Design review of a minibinder against endoribonuclease YbeY

The target was YbeY, an endoribonuclease from Actinomycetota. Its site combined helices, strands and loops, with aromatic and other nonpolar side chains among many acidic ones.

Target sequence: MTIEVTNTSGRLVPSDEITSLLTFAMGQLNLNPECDLNVGFIDDDYMTQLHIKWMDEPGSTDVLSFPMDMPENEGDVVTLGDIMISPVFAADQARVAGHSAEDEIYILATHALLHIIGYDHADSAEERVMFALQEKIVENWKNK

The starting binder had 76 residues, with two helices and a tail loop facing the target: MSKEEERELRREMRREARKIIAPLTLAKQAVRAYMEAGGPSEEARELLESVIAALSIAIDIYSDILFGPRGGKAYQ

Here is the predicted structure of the unmutated complex.
């Protein structure tokens, strides 16, 4: 098991589901299951600190991804990076979007993994591809 | 040092940084919860704000170890 989940947010989070989802997502994306990936559930104070320092943006946010290494060949074992999620911020986003806090967290974790491996949403074509893929992965994971 | 040894050392350093950041974060949260509950005197409150600032600096240093070597990029 190479997905490590930590929680210093002070909130209950779906750690086991996130480990299961990201393991599934890595398989769907043809990543070696031995690749290292870390997920941190953090409070809004630490998220604000990271957001300011690494994005030069004020305030908290729902997720930040920190890519490290990219596999050059299928089967390469690398350290993919870190995913940092604020469950408090995510819960507020979920309320606005009209779905559960857990569903928001699933989408955010998958979204961050796609960023780590090089997906982006700089234009509307990239956005459609990335968002369709992250929805498909979460939906397929929920259905088995 | 071989490339694989450097990679493993880097993985270990990142793991240790995460292990250190977590209790610092929890300490900050505990101090703030105590202050919000009205626990300290006004003089003690000023000192505890300095403790929070020191914890924030320590967290920043270890966050640099954790995230800094990749050219400082993050995505939202």
């Amino acid at each position: 098991m190479t997905i490590e989940v930590t929680n210093t947010s002070g909130r209950l989070v779906p750690s086991d589901e996130i480990t299961s989802l990201l393991t599934f997502a890595m398989g769907q994306l043809n990543l070696n299951p031995e690749c290292d990936l870390n997920v941190g559930f953090i409070d809004d104070d630490y998220m604000t600190q990271l957001h300011i320092k690494w994005m030069d943006e004020p305030g908290s946010t729902d997720v930040l991804s920190f890519p490290m290494d990219m596999p050059e060949n299928e089967g390469d074992v690398v350290t993919l990076g870190d995913i940092m999620i604020s469950p408090v911020f995510a819960a507020d986003q979920a309320r606005v979007a009209g779905h559960s806090a857990e569903d928001e967290i699933y989408i955010l974790a998958t979204h961050a993994l796609l960023h780590i491996i090089g997906y982006d949403h700089a234009d509307s074509a990239e956005e459609r591809v990335m968002f369709a893929l992250q929805e498909k992965i979460v939906e397929n994971w929920k259905n088995k | 040092m071989s490339k694989e040894e450097e990679r493993e050392l880097r993985r270990e350093m990142r793991r240790e940084a995460r292990k250190i950041i977590a209790p610092l974060t929890l300490a900050k949260q505990a101090v703030r919860a105590y202050m919000e509950a009205g626990g300290p005197s006004e003089e003690a409150r000023e000192l505890l704000e300095s403790v929070i600032a020191a914890l924030s600096i320590a967290i920043d240093i270890y966050s640099d170890i954790l995230f800094g070597p990749r050219g400082g990029k993050a995505y939202q």

All structures were computer models, and every effect on binding was predicted from them rather than measured. Each step made its substitutions together on the parent, the best design up to that point.

1. Relative to the starting parent, R14H, S63W and D64Y were predicted to strongly disfavor complex formation. Binder His14 kept a hydrogen bond to target Asp82 in place of a salt bridge, and binder Tyr64 traded a salt bridge with target Lys53 for packing against Trp54. The bulky new Trp63 lay against target Tyr46, Leu50 and Met84, possibly crowding binder Ile21 and Phe67, which lost contacts there.

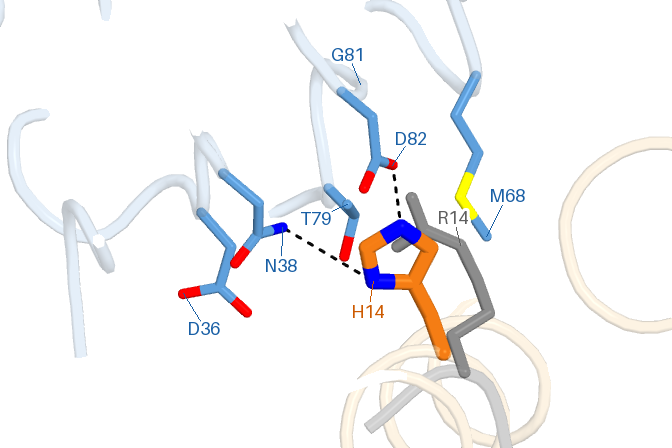
R14H near target Asn38, Met68 and Asp82, with the old side chain gray, the new one orange and target residues blue. These views use one predicted model apiece and draw its polar contacts as dashes; some don't hold up in repeat predictions, and the text doesn't count them.

2. Within the binder, R10F, L66S and K73E decreased predicted affinity. Binder Arg10 had rested on target Met68 and paired with Asp69, whereas phenylalanine found no lasting contact. Binder positions 66 and 73 only grazed the target before and after. Losing positive charge probably suited this acidic surface poorly.

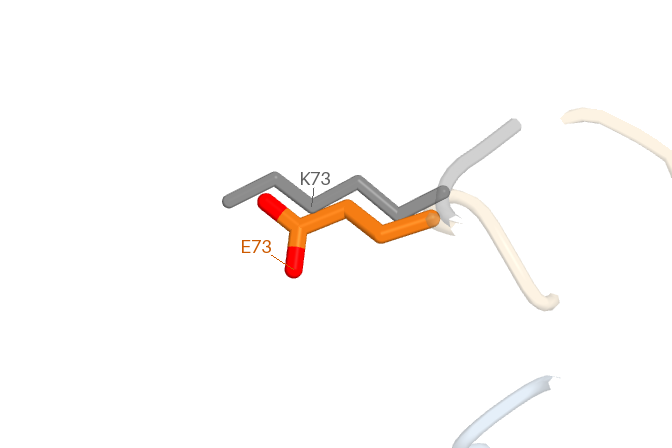
K73E, with no target residue near enough to be drawn.

3. Against the parent, M13R, D64E and R70G were predicted to make a better binder, and were carried forward. The binder's longer Glu64 kept the salt bridge to target Lys53 and also reached Trp54, a plausible source of the gain. Binder Arg13 made no steady contact, and Gly70 only brushed target Pro67 and Met68.

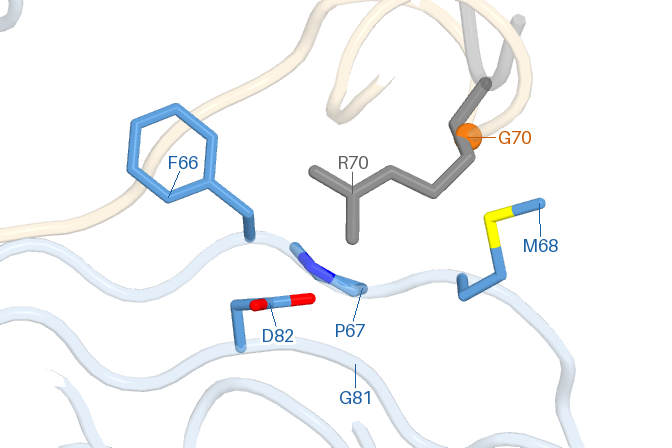
R70G near target Phe66, Pro67 and Met68.

4. For R10V, R11K and T25V, the computed binding outlook was positive, and this design became the parent. Binder Val10 kept the packing on target Met68 without the Asp69 salt bridge, while binder Lys11 still paired with target Asp36. Binder Val25 met target Tyr46 with a methyl group replacing threonine's hydroxyl, perhaps a better match for the ring.

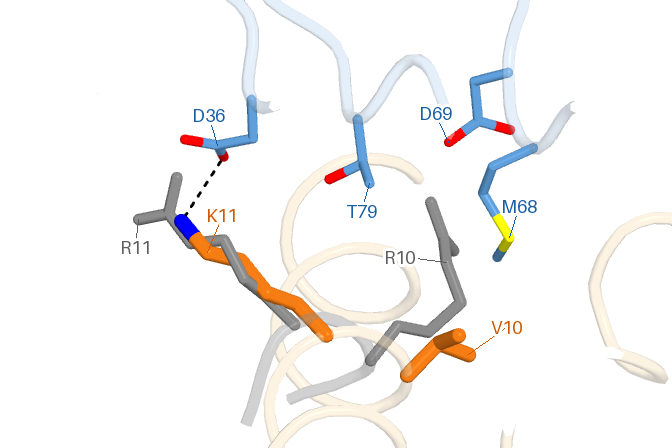
R11K and R10V near target Asp36, Met68 and Asp69.

5. E64A, L66A and F67H seemed to hurt modelled binding. Binder Ala64 lost the salt bridge to target Lys53 and most contact with Trp54. Binder His67 gained a hydrogen bond to target Asp82 but left Leu50, placing a polar ring in a largely nonpolar patch. Binder position 66 stayed peripheral.

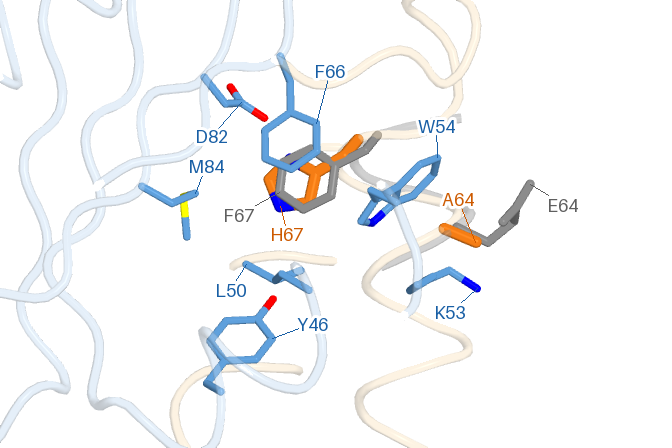
F67H and E64A near target Leu50, Lys53, Trp54 and Asp82.

6. Relative to the parent, R18L, R32E and A74P were predicted to strongly disfavor complex formation. Binder Leu18 gave up the salt bridge to target Asp82, and binder Glu32 and Lys28 both lost theirs to target Asp45. Binder Pro74 added packing on target Trp54, evidently without compensating.

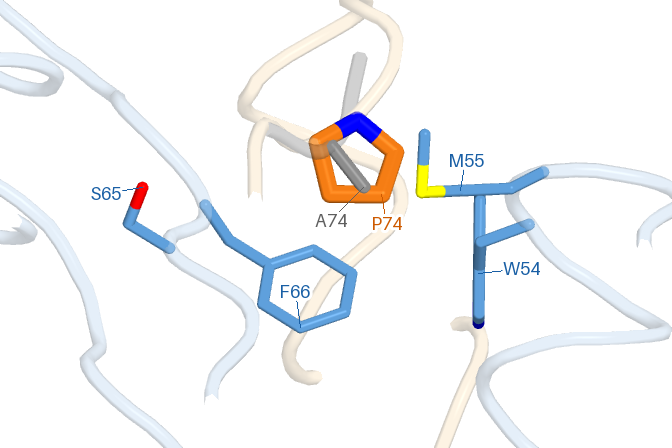
A74P near target Trp54, Met55 and Phe66.

7. R7S, D60L and G72M greatly decreased the binder's predicted affinity. Binder Leu60 exchanged a hydrogen bond to target Gln49 for packing on Trp54 and Phe66, and binder Met72 also reached that phenylalanine. Binder Ser7 made no steady contact, and binder Leu26 left target Thr8. The added nonpolar contacts may have come at the cost of a shifted pose.

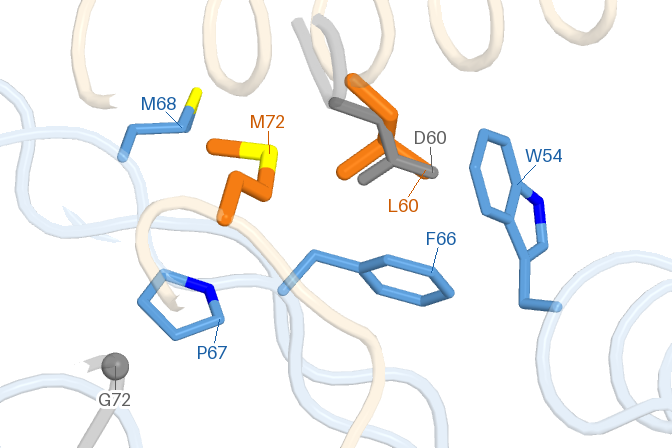
D60L and G72M near target Trp54 and Phe66, with the old binder laid onto the new pose.

8. Against the parent, V25I, R32E and P69L were predicted to leave binding about unchanged, and were not kept. Binder Ile25 still lay against target Tyr46, while binder Leu69 loosened the contact with target Met68. Binder Glu32 put a like charge beside target Asp45, so the former salt bridge was either dispensable or offset by gains elsewhere.

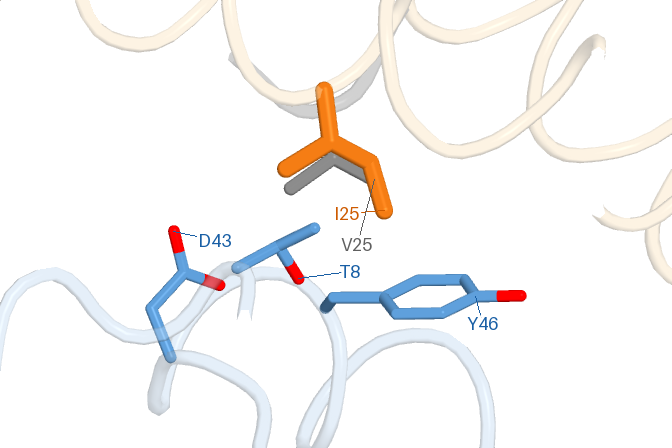
V25I near target Thr8, Asp43 and Tyr46.

9. For R18H, I21Y and Q76K, the computed binding outlook was strongly negative. Binder His18 hydrogen-bonded to target Asn38 and Asp82 but formed no salt bridge. Binder Tyr21 extended to target Leu50, and binder Lys76 paired with target Glu57 while losing hydrogen bonds to Thr61 and His111. Binder Leu26 and Lys28 also lost contacts, suggesting a less well seated first helix.

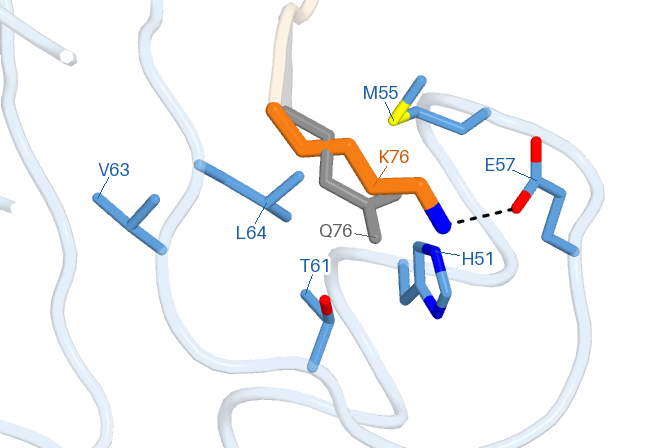
Q76K near target His51, Glu57 and Thr61.

10. R14D, R18I and V25I seemed to hurt modelled binding severely. The variant could not be placed reliably, so its contacts were unknown. Both replaced arginines had paired with target Asp82, and removing them while adding a nearby acid probably turned attraction into repulsion.

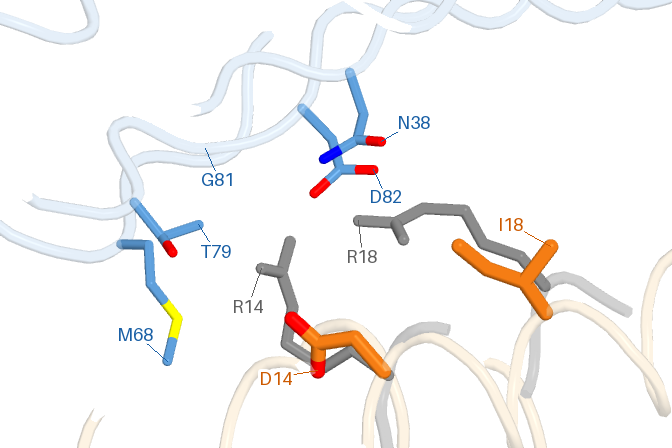
R18I and R14D near target Asn38, Met68 and Asp82, with the variant laid onto the parent's pose.

11. Relative to the parent, R7K, V10I and R32K were predicted to leave complex formation essentially unaffected, and the parent stayed. Each substitution conserved its chemistry. Binder Lys32 kept the salt bridge to target Asp45, binder Lys7 remained marginal at target Asp69, and binder Ile10 only skimmed target Met68.

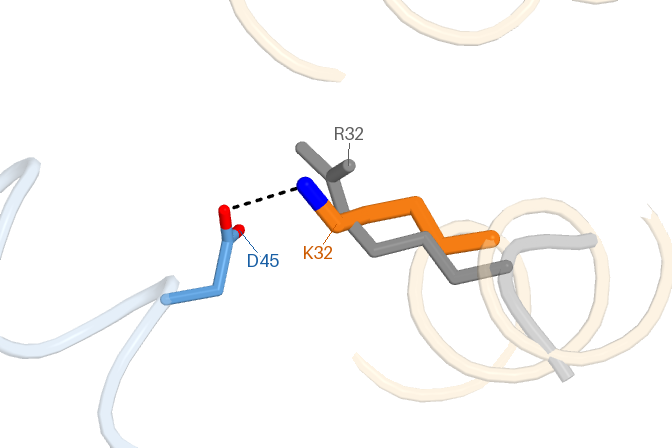
R32K beside target Asp45.

12. Within the binder, I21L, I59L and G70L sharply decreased predicted affinity. Binder Leu21 nearly lost target Tyr46, while binder Leu59 kept that ring but left target Gln49. Isoleucine's branching may have fitted better here. Binder Leu70 added little contact, and replacing glycine could also have strained the end of the second helix.

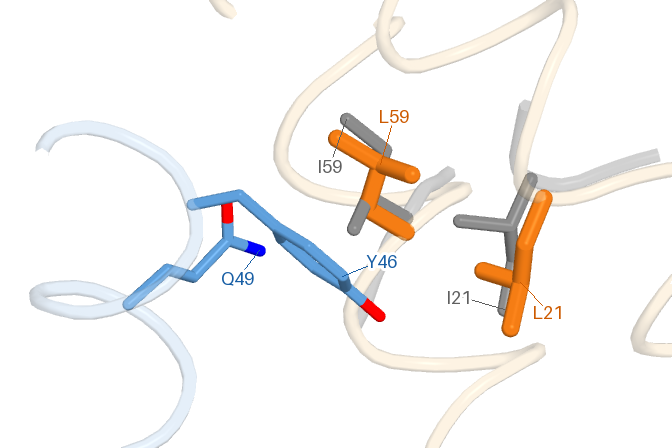
I59L and I21L near target Tyr46 and Gln49.

13. Against the parent, R14A, I52V and P69L were predicted to make a better binder, which became the new parent. Binder Ala14 still rested on target Met68 but gave up the Asp82 salt bridge. Binder Val52 made no steady contact, and Leu69 hardly any. These local changes did not explain the gain, although binder Arg7 newly reached target Val78 and the Met70 backbone, and binder Ser63 regained a hydrogen bond to target Tyr46.

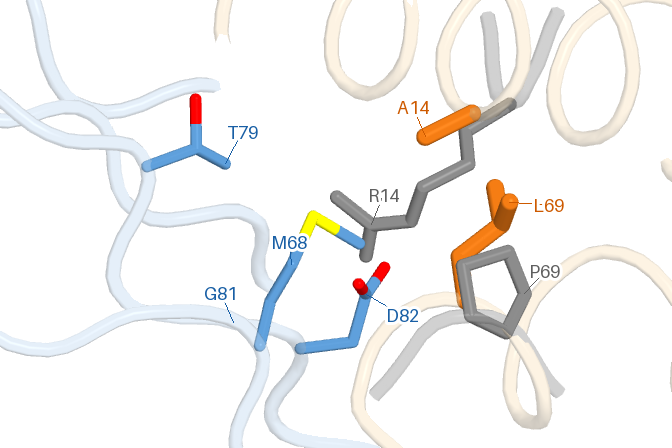
R14A and P69L near target Met68, Thr79 and Asp82.

14. For R18K, I21M and I59Y, the computed binding outlook was strongly negative. Binder Lys18 preserved the salt bridge to target Asp82, but binder Met21 lost target Tyr46. The binder's larger Tyr59 spread onto target Leu50 and may have displaced binder Phe67, which left target Leu50 and Met84.

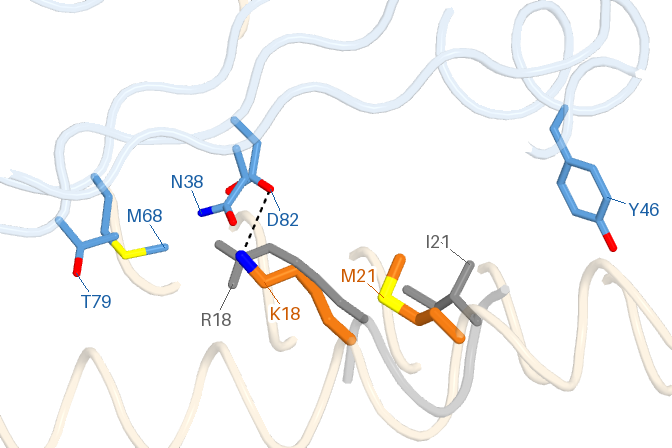
R18K and I21M near target Asn38, Tyr46 and Asp82.

15. R7N, S56R and I59Q seemed to hurt modelled binding badly, and no dependable arrangement of the complex emerged. In the parent, binder Arg7 had paired with target Asp69, and binder Ile59 had leaned on target Tyr46. Neutral polar replacements plausibly weakened both, while binder Arg56 added bulk near target Gln49.

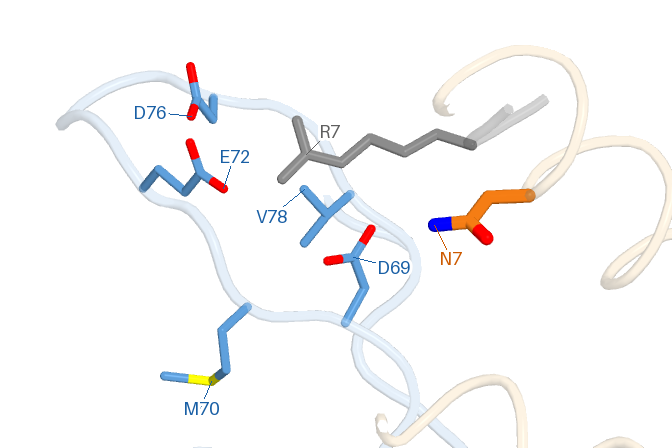
R7N near target Asp69, Met70 and Val78, with the variant laid onto the parent's pose.

16. Relative to the parent, R7M, I21M and V25I were predicted to disfavor complex formation. Binder Met7 still touched target Asp69 but could offer neither the salt bridge nor the hydrogen bond to the target's Met70 backbone. Binder Met21 again largely withdrew from target Tyr46, whereas binder Ile25 stayed against it.

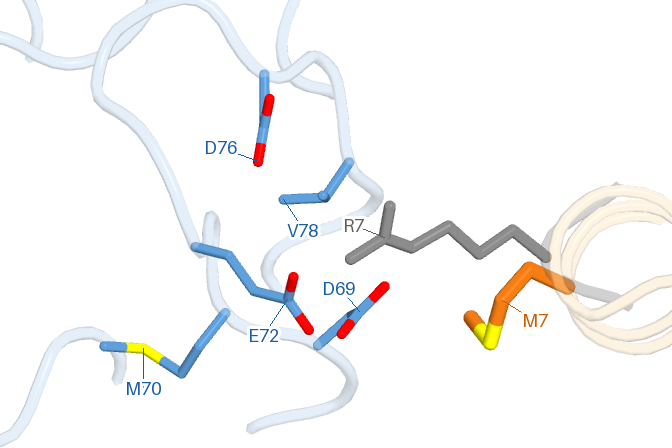
R7M near target Asp69, Met70 and Val78.

17. R18H, S56N and D60W decreased the binder's predicted affinity. Binder His18 again reduced the salt bridge with target Asp82 to a hydrogen bond, and binder Asn56 lost the backbone hydrogen bond to target Gln49. New packing of binder Trp60 on target Gln49 and Lys53 apparently did not make up the difference.

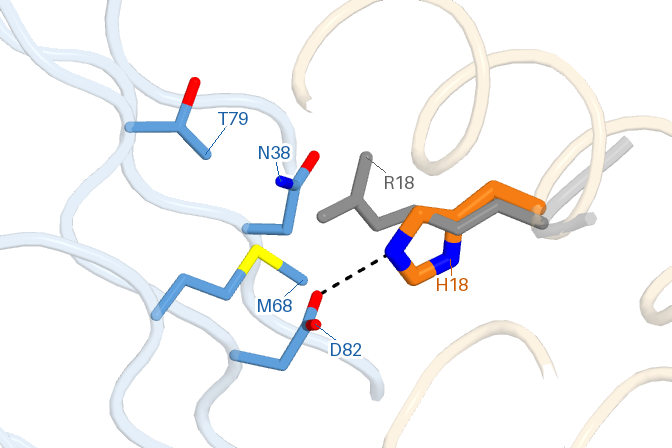
R18H near target Asn38 and Asp82.

18. Against the parent, K3R, R32K and Y75L were predicted to leave binding about the same, and were not kept. Binder Arg3 paired with target Asp69 as well as Glu72, and binder Lys32 still paired with target Asp45. Binder Leu75 retained the main-chain hydrogen bond with target Ser65 and packing on Pro67 and His115, suggesting that an aromatic ring was unnecessary there.

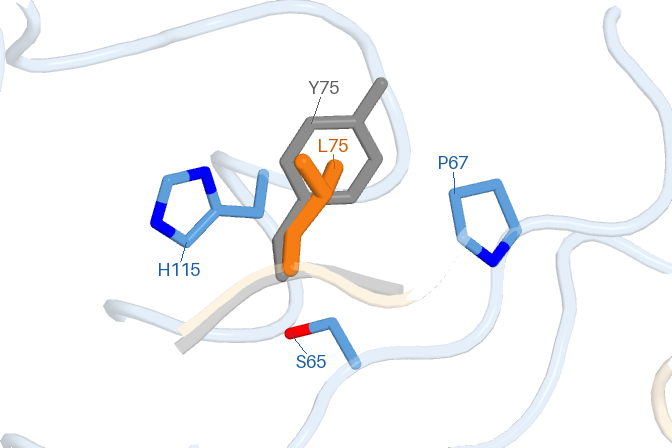
Y75L near target Ser65, Pro67 and His115.

The best design came from step 13 and carried R10V, R11K, M13R, R14A, T25V, I52V, D64E, P69L and R70G. It was predicted to bind far better than the start, with a confidently modelled interface.

Final sequence: MSKEEERELVKERAREARKIIAPLVLAKQAVRAYMEAGGPSEEARELLESVVAALSIAIDIYSEILFGLGGGKAYQ

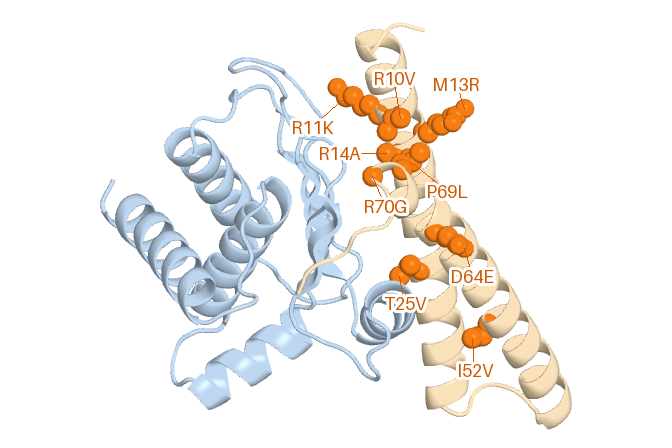
The whole final complex, with the target pale blue, the binder pale orange and side chains that differ from the start as orange spheres.

The predictions favored a nonpolar center flanked by charge pairs, although no substitution was tested alone. At the center, binder Ile21, Val25 and Ile59 surrounded target Tyr46, and binder Phe67 covered target Leu50, Trp54, Phe66 and Met84. Binder Glu64 supplied both a charge for target Lys53 and the length to reach Trp54. In the tail, binder Tyr75 paired through its backbone with target Ser65, and binder Gln76 hydrogen-bonded to target Thr61 and nearby histidines.

Along the first helix, the predictions favored positive side chains facing the target's acids, especially binder Arg18 at target Asp82 and binder Arg7 at target Asp69, with binder Lys11 and Lys28 meeting target Asp36 and Asp45. Small nonpolar residues sufficed at binder positions 10 and 14 beside target Met68, and binder positions 3, 32 and 75 tolerated alternatives. Every step that replaced binder Arg18, Ile21 or Ile59 fared worse, even with similar side chains. The predictions also argued against removing the charge at binder positions 7 or 64, and against bulky nonpolar residues at 60 or 63.